# Interface mutations in a minibinder against a Cuniculiplasma TRASH domain-containing protein

Target, a TRASH domain-containing protein from Cuniculiplasma: MNKDAREIEQRMINILRRNSRASILELADELNISRITASKTLSNLISSGKITHFTVFTEEDQKNLVIIHLKTLENIDEELILEQFELFDGTYFVVVYYESLPKLKVADVIDIKFAREKRLNNTLGRVLNVKCDYCGKIMDKPNVVFELGGKTMYACCPNCEKDLRKRETLRIESQ

Starting minibinder: NQPILLIRSIMKMQNSLDEIIQYLEQFLQQYYNYYGAGRLEELIQQIQDNFGDDDDPDIRKLAKSAIRYLRRLQEQAQ

All structures and outcomes here were computed, and none was tested experimentally.

## Helix 2 and the preceding loop

Once Gln14Lys, Tyr23Phe and Tyr35Glu were in the binder, predicted affinity fell far below that of the starting design, the initial baseline. Loop residue Gln14 had hydrogen-bonded to the target backbone at Pro102 and Leu104, while in helix 2, Tyr23 had rested on target Val109 and Tyr35 had grazed Arg116. No reliable complex emerged, leaving the cause open.

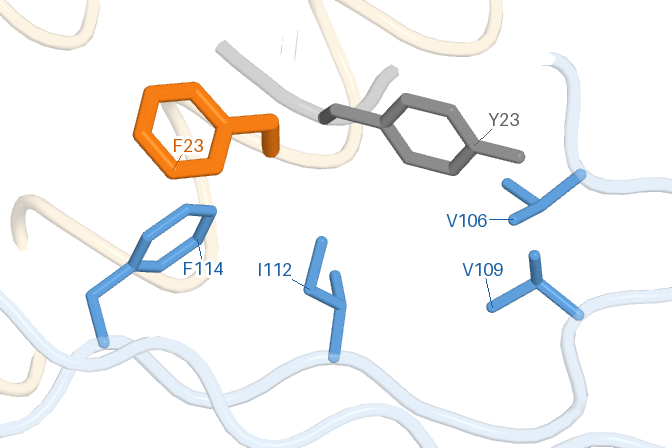
Tyr23Phe, overlaid on the earlier pose near target Val109 and Ile112, with the old side chain gray, the new one orange and target residues blue. Each close-up shows one of several predicted models, with close polar atoms joined by dashes; the discussion ignores those that don't recur across predictions.

When Gln14Lys and Tyr23Phe were introduced with Gln26Ala, the modelled complex was tighter, and this variant became the baseline. Phe23 reached beyond target Val109 to Ile68, Val106 and Ile112, plausibly because a ring without a hydroxyl settles more readily among aliphatic side chains. Ala26 kept the contact with target Ile112, and Lys14 traded the bond to Pro102 for packing against Lys103. The contrast with the first variant suggested that Glu35 was harmful, Ala26 helpful, or both.

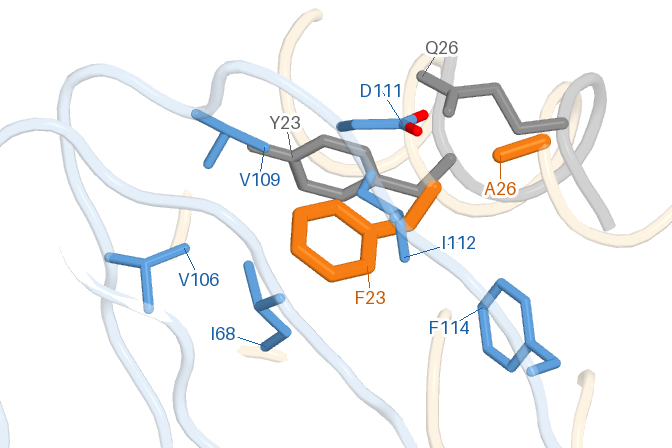
Tyr23Phe and Gln26Ala beside target Ile68, Val106, Val109 and Ile112.

The predicted consequence of Lys14Ala, Phe23Tyr and Phe27Leu was weakened binding. With its hydroxyl restored, residue 23 withdrew to target Val109, and Ala14 lost the backbone bond to Leu104. Leu27 still met target Phe114, so the visible losses lay mainly with the other two mutations.

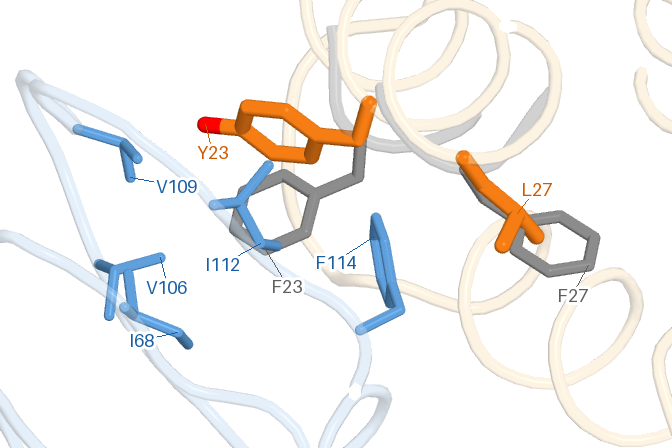
Phe23Tyr and Phe27Leu near target Val109, Ile112 and Phe114.

## Contacts along target Tyr98 and Phe114

Introduced into the baseline, Lys12Glu, Gln30Arg and Tyr34Phe produced a large loss in computed binding, with no dependable pose. Lys12 of helix 1 had lain against target Pro102. In helix 2, Gln30 had hydrogen-bonded to the target backbone at Ile112 and Phe114, and Tyr34 to Arg116. An amide can both donate and accept hydrogen bonds at a strand edge, whereas arginine's side chain only donates, which may have contributed.

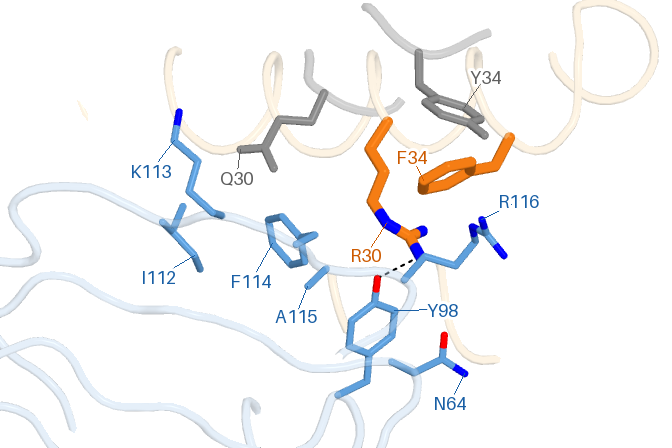
Gln30Arg and Tyr34Phe beside target Ile112, Lys113, Phe114 and Arg116.

For Leu6Val, Asn15Leu and Tyr34Phe, the prediction was much weaker binding than the baseline. Val6, in helix 1, still touched target Tyr98 and Phe114. However, Leu15 lost the loop's hydrogen bond to the target's Val106 backbone, and Phe34 lay against Arg116 without bonding to it. Removing these polar groups probably cost more than the remaining packing supplied.

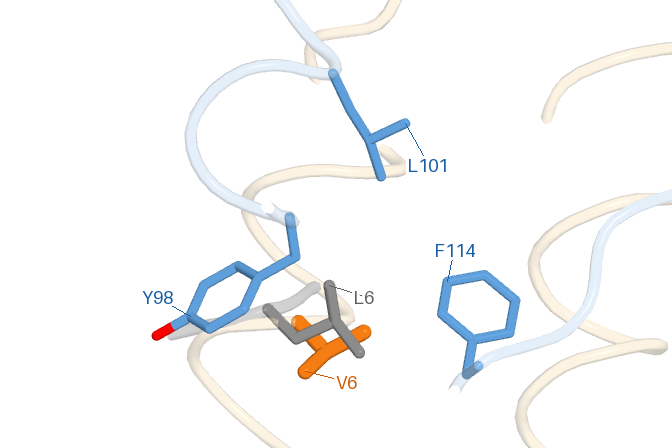
Leu6Val among target Tyr98, Leu101 and Phe114.

Once Leu6Gln, Ile10Glu and Met13Asn were present, expected affinity dropped steeply and the binder could not be placed reliably. The original side chains had covered target Tyr98, Phe114 and Leu101. Polar replacements would have had to shed water against this nonpolar surface with little in return.

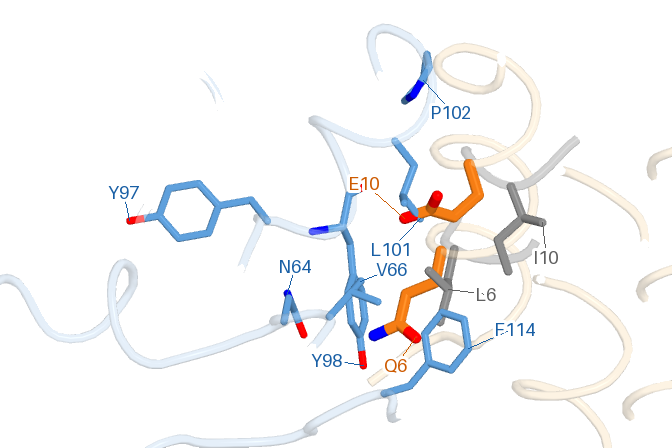
Leu6Gln and Ile10Glu, overlaid on the earlier pose near target Tyr98, Leu101 and Phe114.

When Leu6Phe, Glu19Ile and Tyr32Val were introduced, the predicted complex was tighter, and all three were carried into a new baseline. Phe6 retained target Tyr98 and Phe114 and added Asn64, consistent with a larger ring suiting these aromatic neighbours. In helix 2, Ile19 only brushed target Val106, and Val32 made no lasting contact. Binder Leu5 and Ser9 also gained packing on target Tyr98 and Gln22 bonded to the Val109 backbone, although Lys14 lost its bond to Leu104. No mutation could be credited alone.

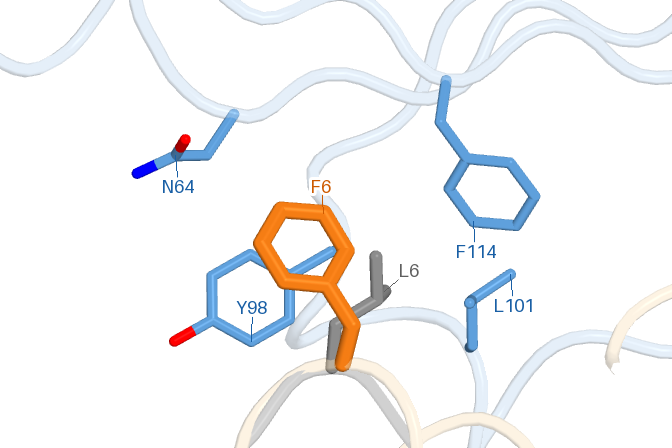
Leu6Phe beside target Asn64, Tyr98 and Phe114.

The computed consequence of Phe27Tyr, Gln30Ile and Tyr35Trp was greatly weakened binding. Tyr27 stayed on target Phe114, while Trp35 had no persistent partner. Ile30 also packed against Phe114 but lacked glutamine's hydrogen bonds to the target strand, the likeliest source of the loss.

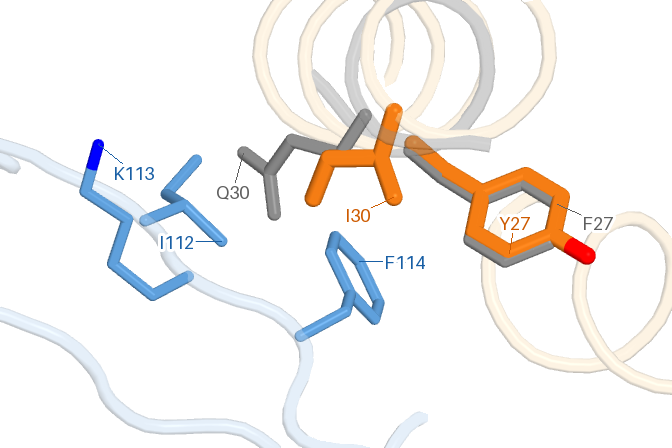
Gln30Ile and Phe27Tyr against target Ile112, Lys113 and Phe114.

Introduced into the baseline, Leu5Gln, Ser9Arg and Gln22Ile produced a loss in predicted binding. Arg9 added target Glu99, a potential charge partner, to the Tyr98 and Pro102 contacts of serine. Gln5, however, left target Tyr98, and Ile22 gave up the bond to Val109 and scarcely reached Ile112. These losses apparently outweighed the addition.

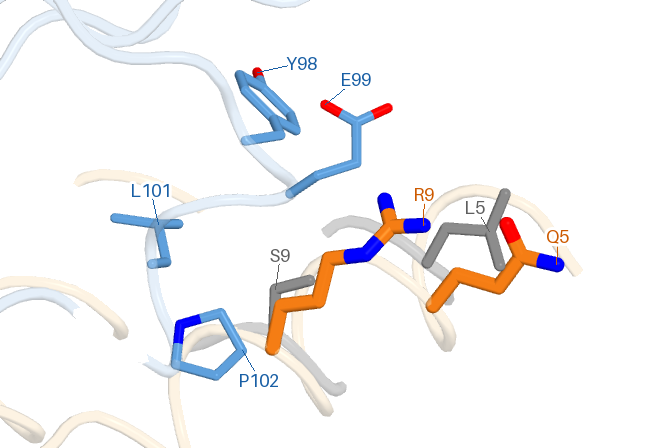
Ser9Arg and Leu5Gln near target Tyr98, Glu99 and Pro102.

## The surface around target Val106 and Ile112

For Leu5Met, Lys14Arg and Phe23Ile, predicted binding was about unchanged, and the baseline was retained. Met5 preserved the contact with target Tyr98. Ile23 only skimmed the surface that phenylalanine had covered, at that point target Ile68, Leu101, Val106 and Ile112, and binder Gln22 lost its contacts. Arg14, in contrast, bonded to the target backbone at Pro102 and Leu104 and packed along Lys103 to Lys105, so the loop may have compensated for helix 2.

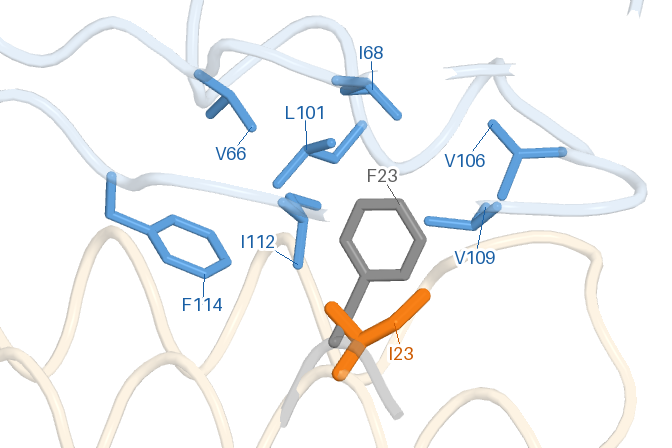
Phe23Ile among target Ile68, Leu101, Val106 and Ile112.

Once Ser9Pro, Lys12Arg and Phe23Tyr were in the sequence, modelled affinity was far lower. Tyr23 again retreated to target Val109, and binder Gln22 disengaged. Arg12 kept target Pro102 and Pro9 added Leu101, but proline lacks a backbone amide hydrogen and may have strained helix 1.

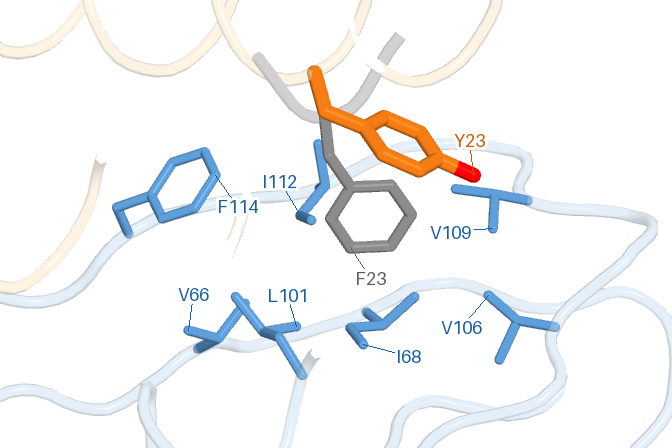
Phe23Tyr near target Ile68, Leu101, Val106, Val109 and Ile112.

When Asn15Asp, Phe27Leu and Tyr35Asp were introduced, the predicted complex was much weaker and had no well-defined arrangement. Aspartate's side chain cannot donate a hydrogen bond, as Asn15 may have done to the target's Val106 backbone. The variant also shrank the side chain facing target Phe114 and again put an acid at binder position 35, so the causes could not be separated.

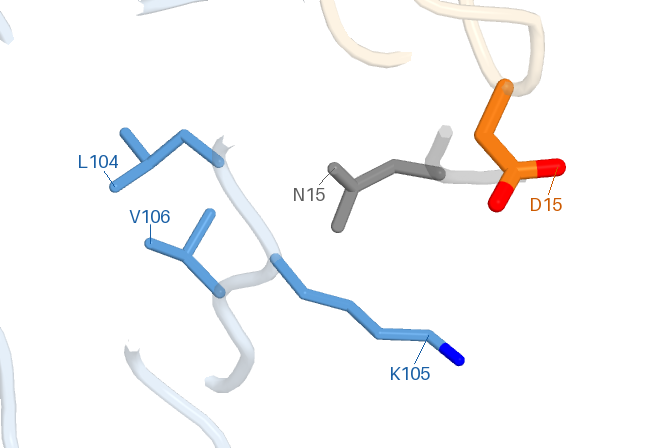
Asn15Asp, overlaid on the earlier pose beside target Leu104, Lys105 and Val106.

The expected consequence of Ile10Leu, Ala26Gly and Phe27Leu was sharply weakened binding. Both leucines touched target Phe114, and Leu10 added Leu101. Gly26 lost target Ile112, as did binder Gln22. Glycine removes a packing methyl group and favors helices less than alanine does, so helix 2 may have loosened.

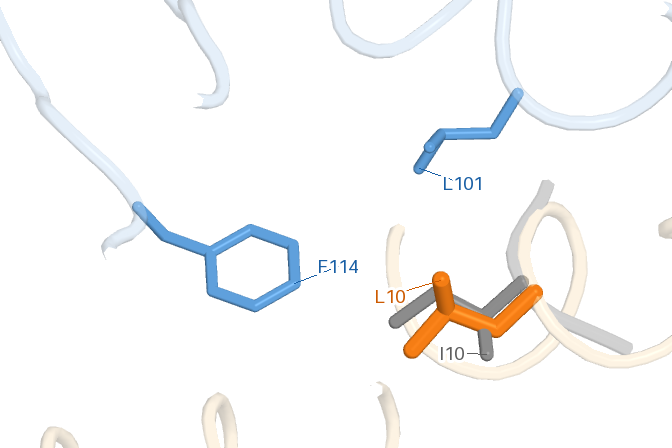
Ile10Leu beside target Leu101 and Phe114.

Introduced into the baseline, Ser9Trp, Phe23Leu and Phe27Tyr produced a large loss in modelled binding. Leu23 held only target Ile112, while Tyr27 remained on Phe114. Trp9 added target Glu99, but binder Leu5 lost Tyr98 and Phe6 lost Phe114, suggesting that the bulky indole displaced helix 1. Renewed loop contacts from Lys14 did not appear to make up the difference.

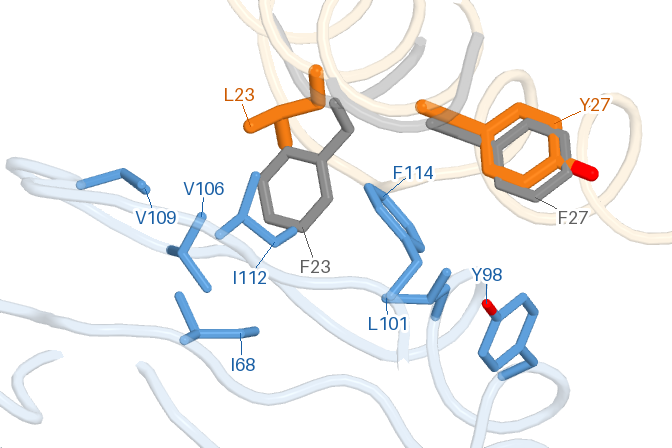
Phe23Leu and Phe27Tyr near target Ile68, Val106, Ile112 and Phe114.

## The face spanning target Leu101, Pro102 and Phe114

For Lys12Trp, Met13Trp and Ala26Ile, the computed outcome was much weaker binding. Trp12 stayed on target Pro102, Trp13 bonded to the Leu101 and Leu104 backbone and reached Val106 and Ile112, and Ile26 added Phe114. Yet binder Asn15 and Gln22 lost their hydrogen bonds to the target backbone. The added bulk may have won local contacts at the expense of the overall fit.

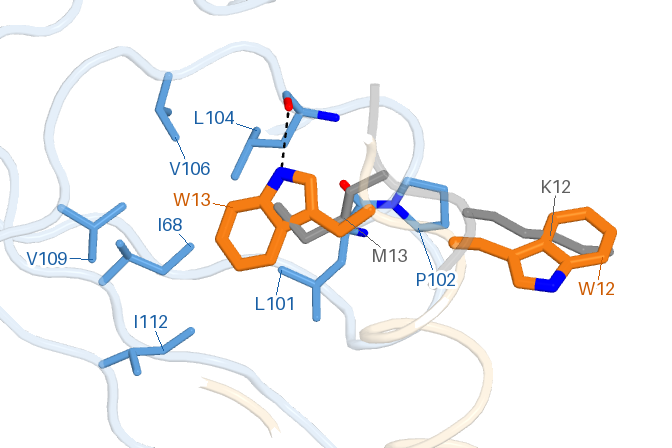
Met13Trp and Lys12Trp beside target Leu101, Pro102, Leu104 and Val106.

Once Leu5Lys, Lys12Glu and Phe27Glu were in place, predicted affinity was far lower. The three positions still met target Tyr98, Pro102 and Phe114, respectively, so the contacts did not explain the result. Pressing the Glu27 carboxylate against a nonpolar ring was one plausible cost.

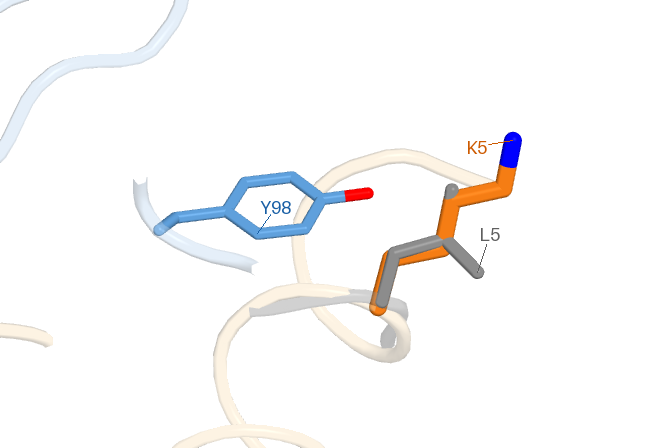
Leu5Lys beside target Tyr98.

When Ile10Val, Phe23Lys and Phe27Leu were introduced, the computed complex was much weaker, without a trustworthy pose. Lys23 would have brought a charge to the target's aliphatic patch around Ile68, while Val10 and Leu27 offered less surface to Phe114.

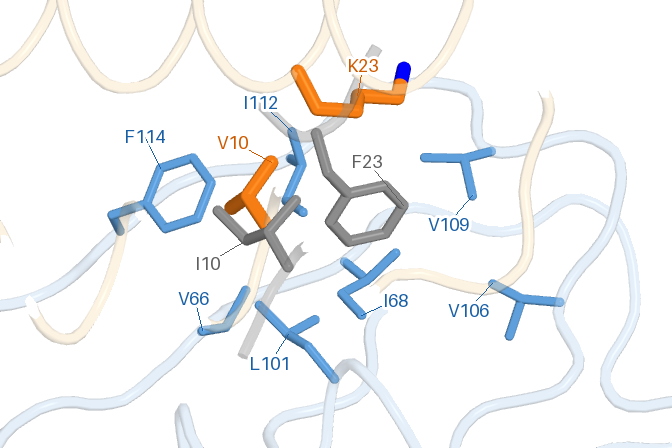
Phe23Lys and Ile10Val near target Ile68, Leu101, Ile112 and Phe114.

The predicted consequence of Met13Leu, Phe23Leu and Tyr34Trp was severely weakened binding, again with no settled pose. Branched leucine might have fitted target Leu101 less well than flexible methionine, and Leu23 had previously covered little of its patch. Trp34 lacked the hydroxyl that probably bonded to target Arg116.

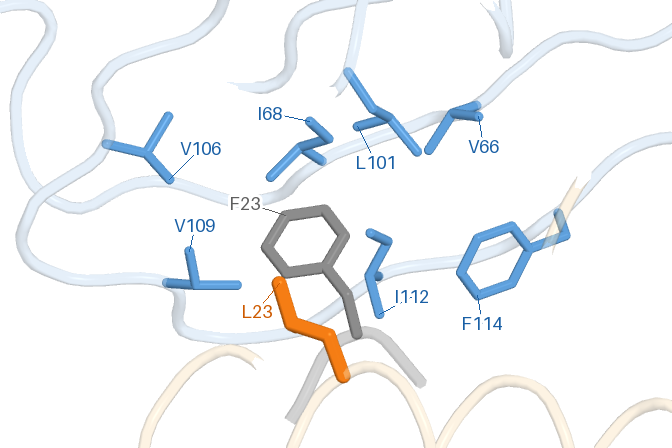
Phe23Leu among target Ile68, Leu101, Val106 and Ile112.

## The interface as a whole

The best design combined Leu6Phe, Gln14Lys, Glu19Ile, Tyr23Phe, Gln26Ala and Tyr32Val. It had a confidently modelled interface and was predicted to bind far better than the starting design.

Final sequence: NQPILFIRSIMKMKNSLDIIIQFLEAFLQQYVNYYGAGRLEELIQQIQDNFGDDDDPDIRKLAKSAIRYLRRLQEQAQ

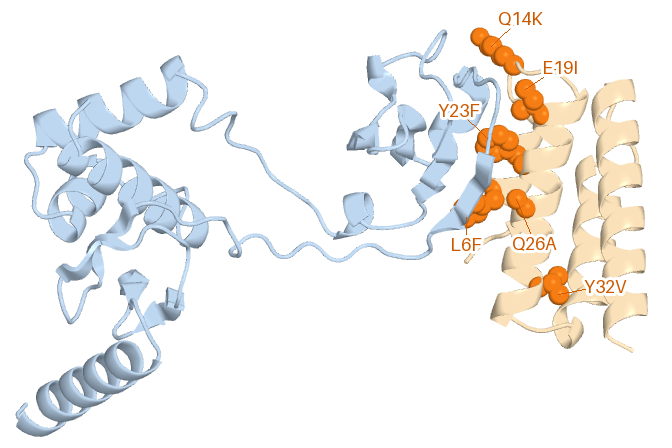
The final complex, with the target pale blue, the binder pale orange and side chains differing from the start as orange spheres.

Because mutations came in groups, preferences at single positions remained inferences. The predictions favored a hydrophobic centre, with binder Phe23 on target Ile68, Leu101, Val106 and Ile112, and a small Ala26 beside Ile112. Binder Phe6, Ile10 and Phe27 surrounded target Phe114, while Leu5 and Phe6 covered Tyr98. A compact Ser9, Lys12 and flexible Met13 suited the target's helical turn from Tyr98 to Pro102.

Around this centre, the predictions favored binder amides at Asn15, Gln22 and Gln30 for bonding to the target backbone, and Tyr34 for bonding to target Arg116. Lysine or arginine appeared acceptable at binder position 14. They disfavored charges or added hydroxyls on the nonpolar face, nonpolar replacements for the hydrogen-bonding residues, proline or glycine within the contacting helices, and bulky side chains that disturbed neighbouring contacts.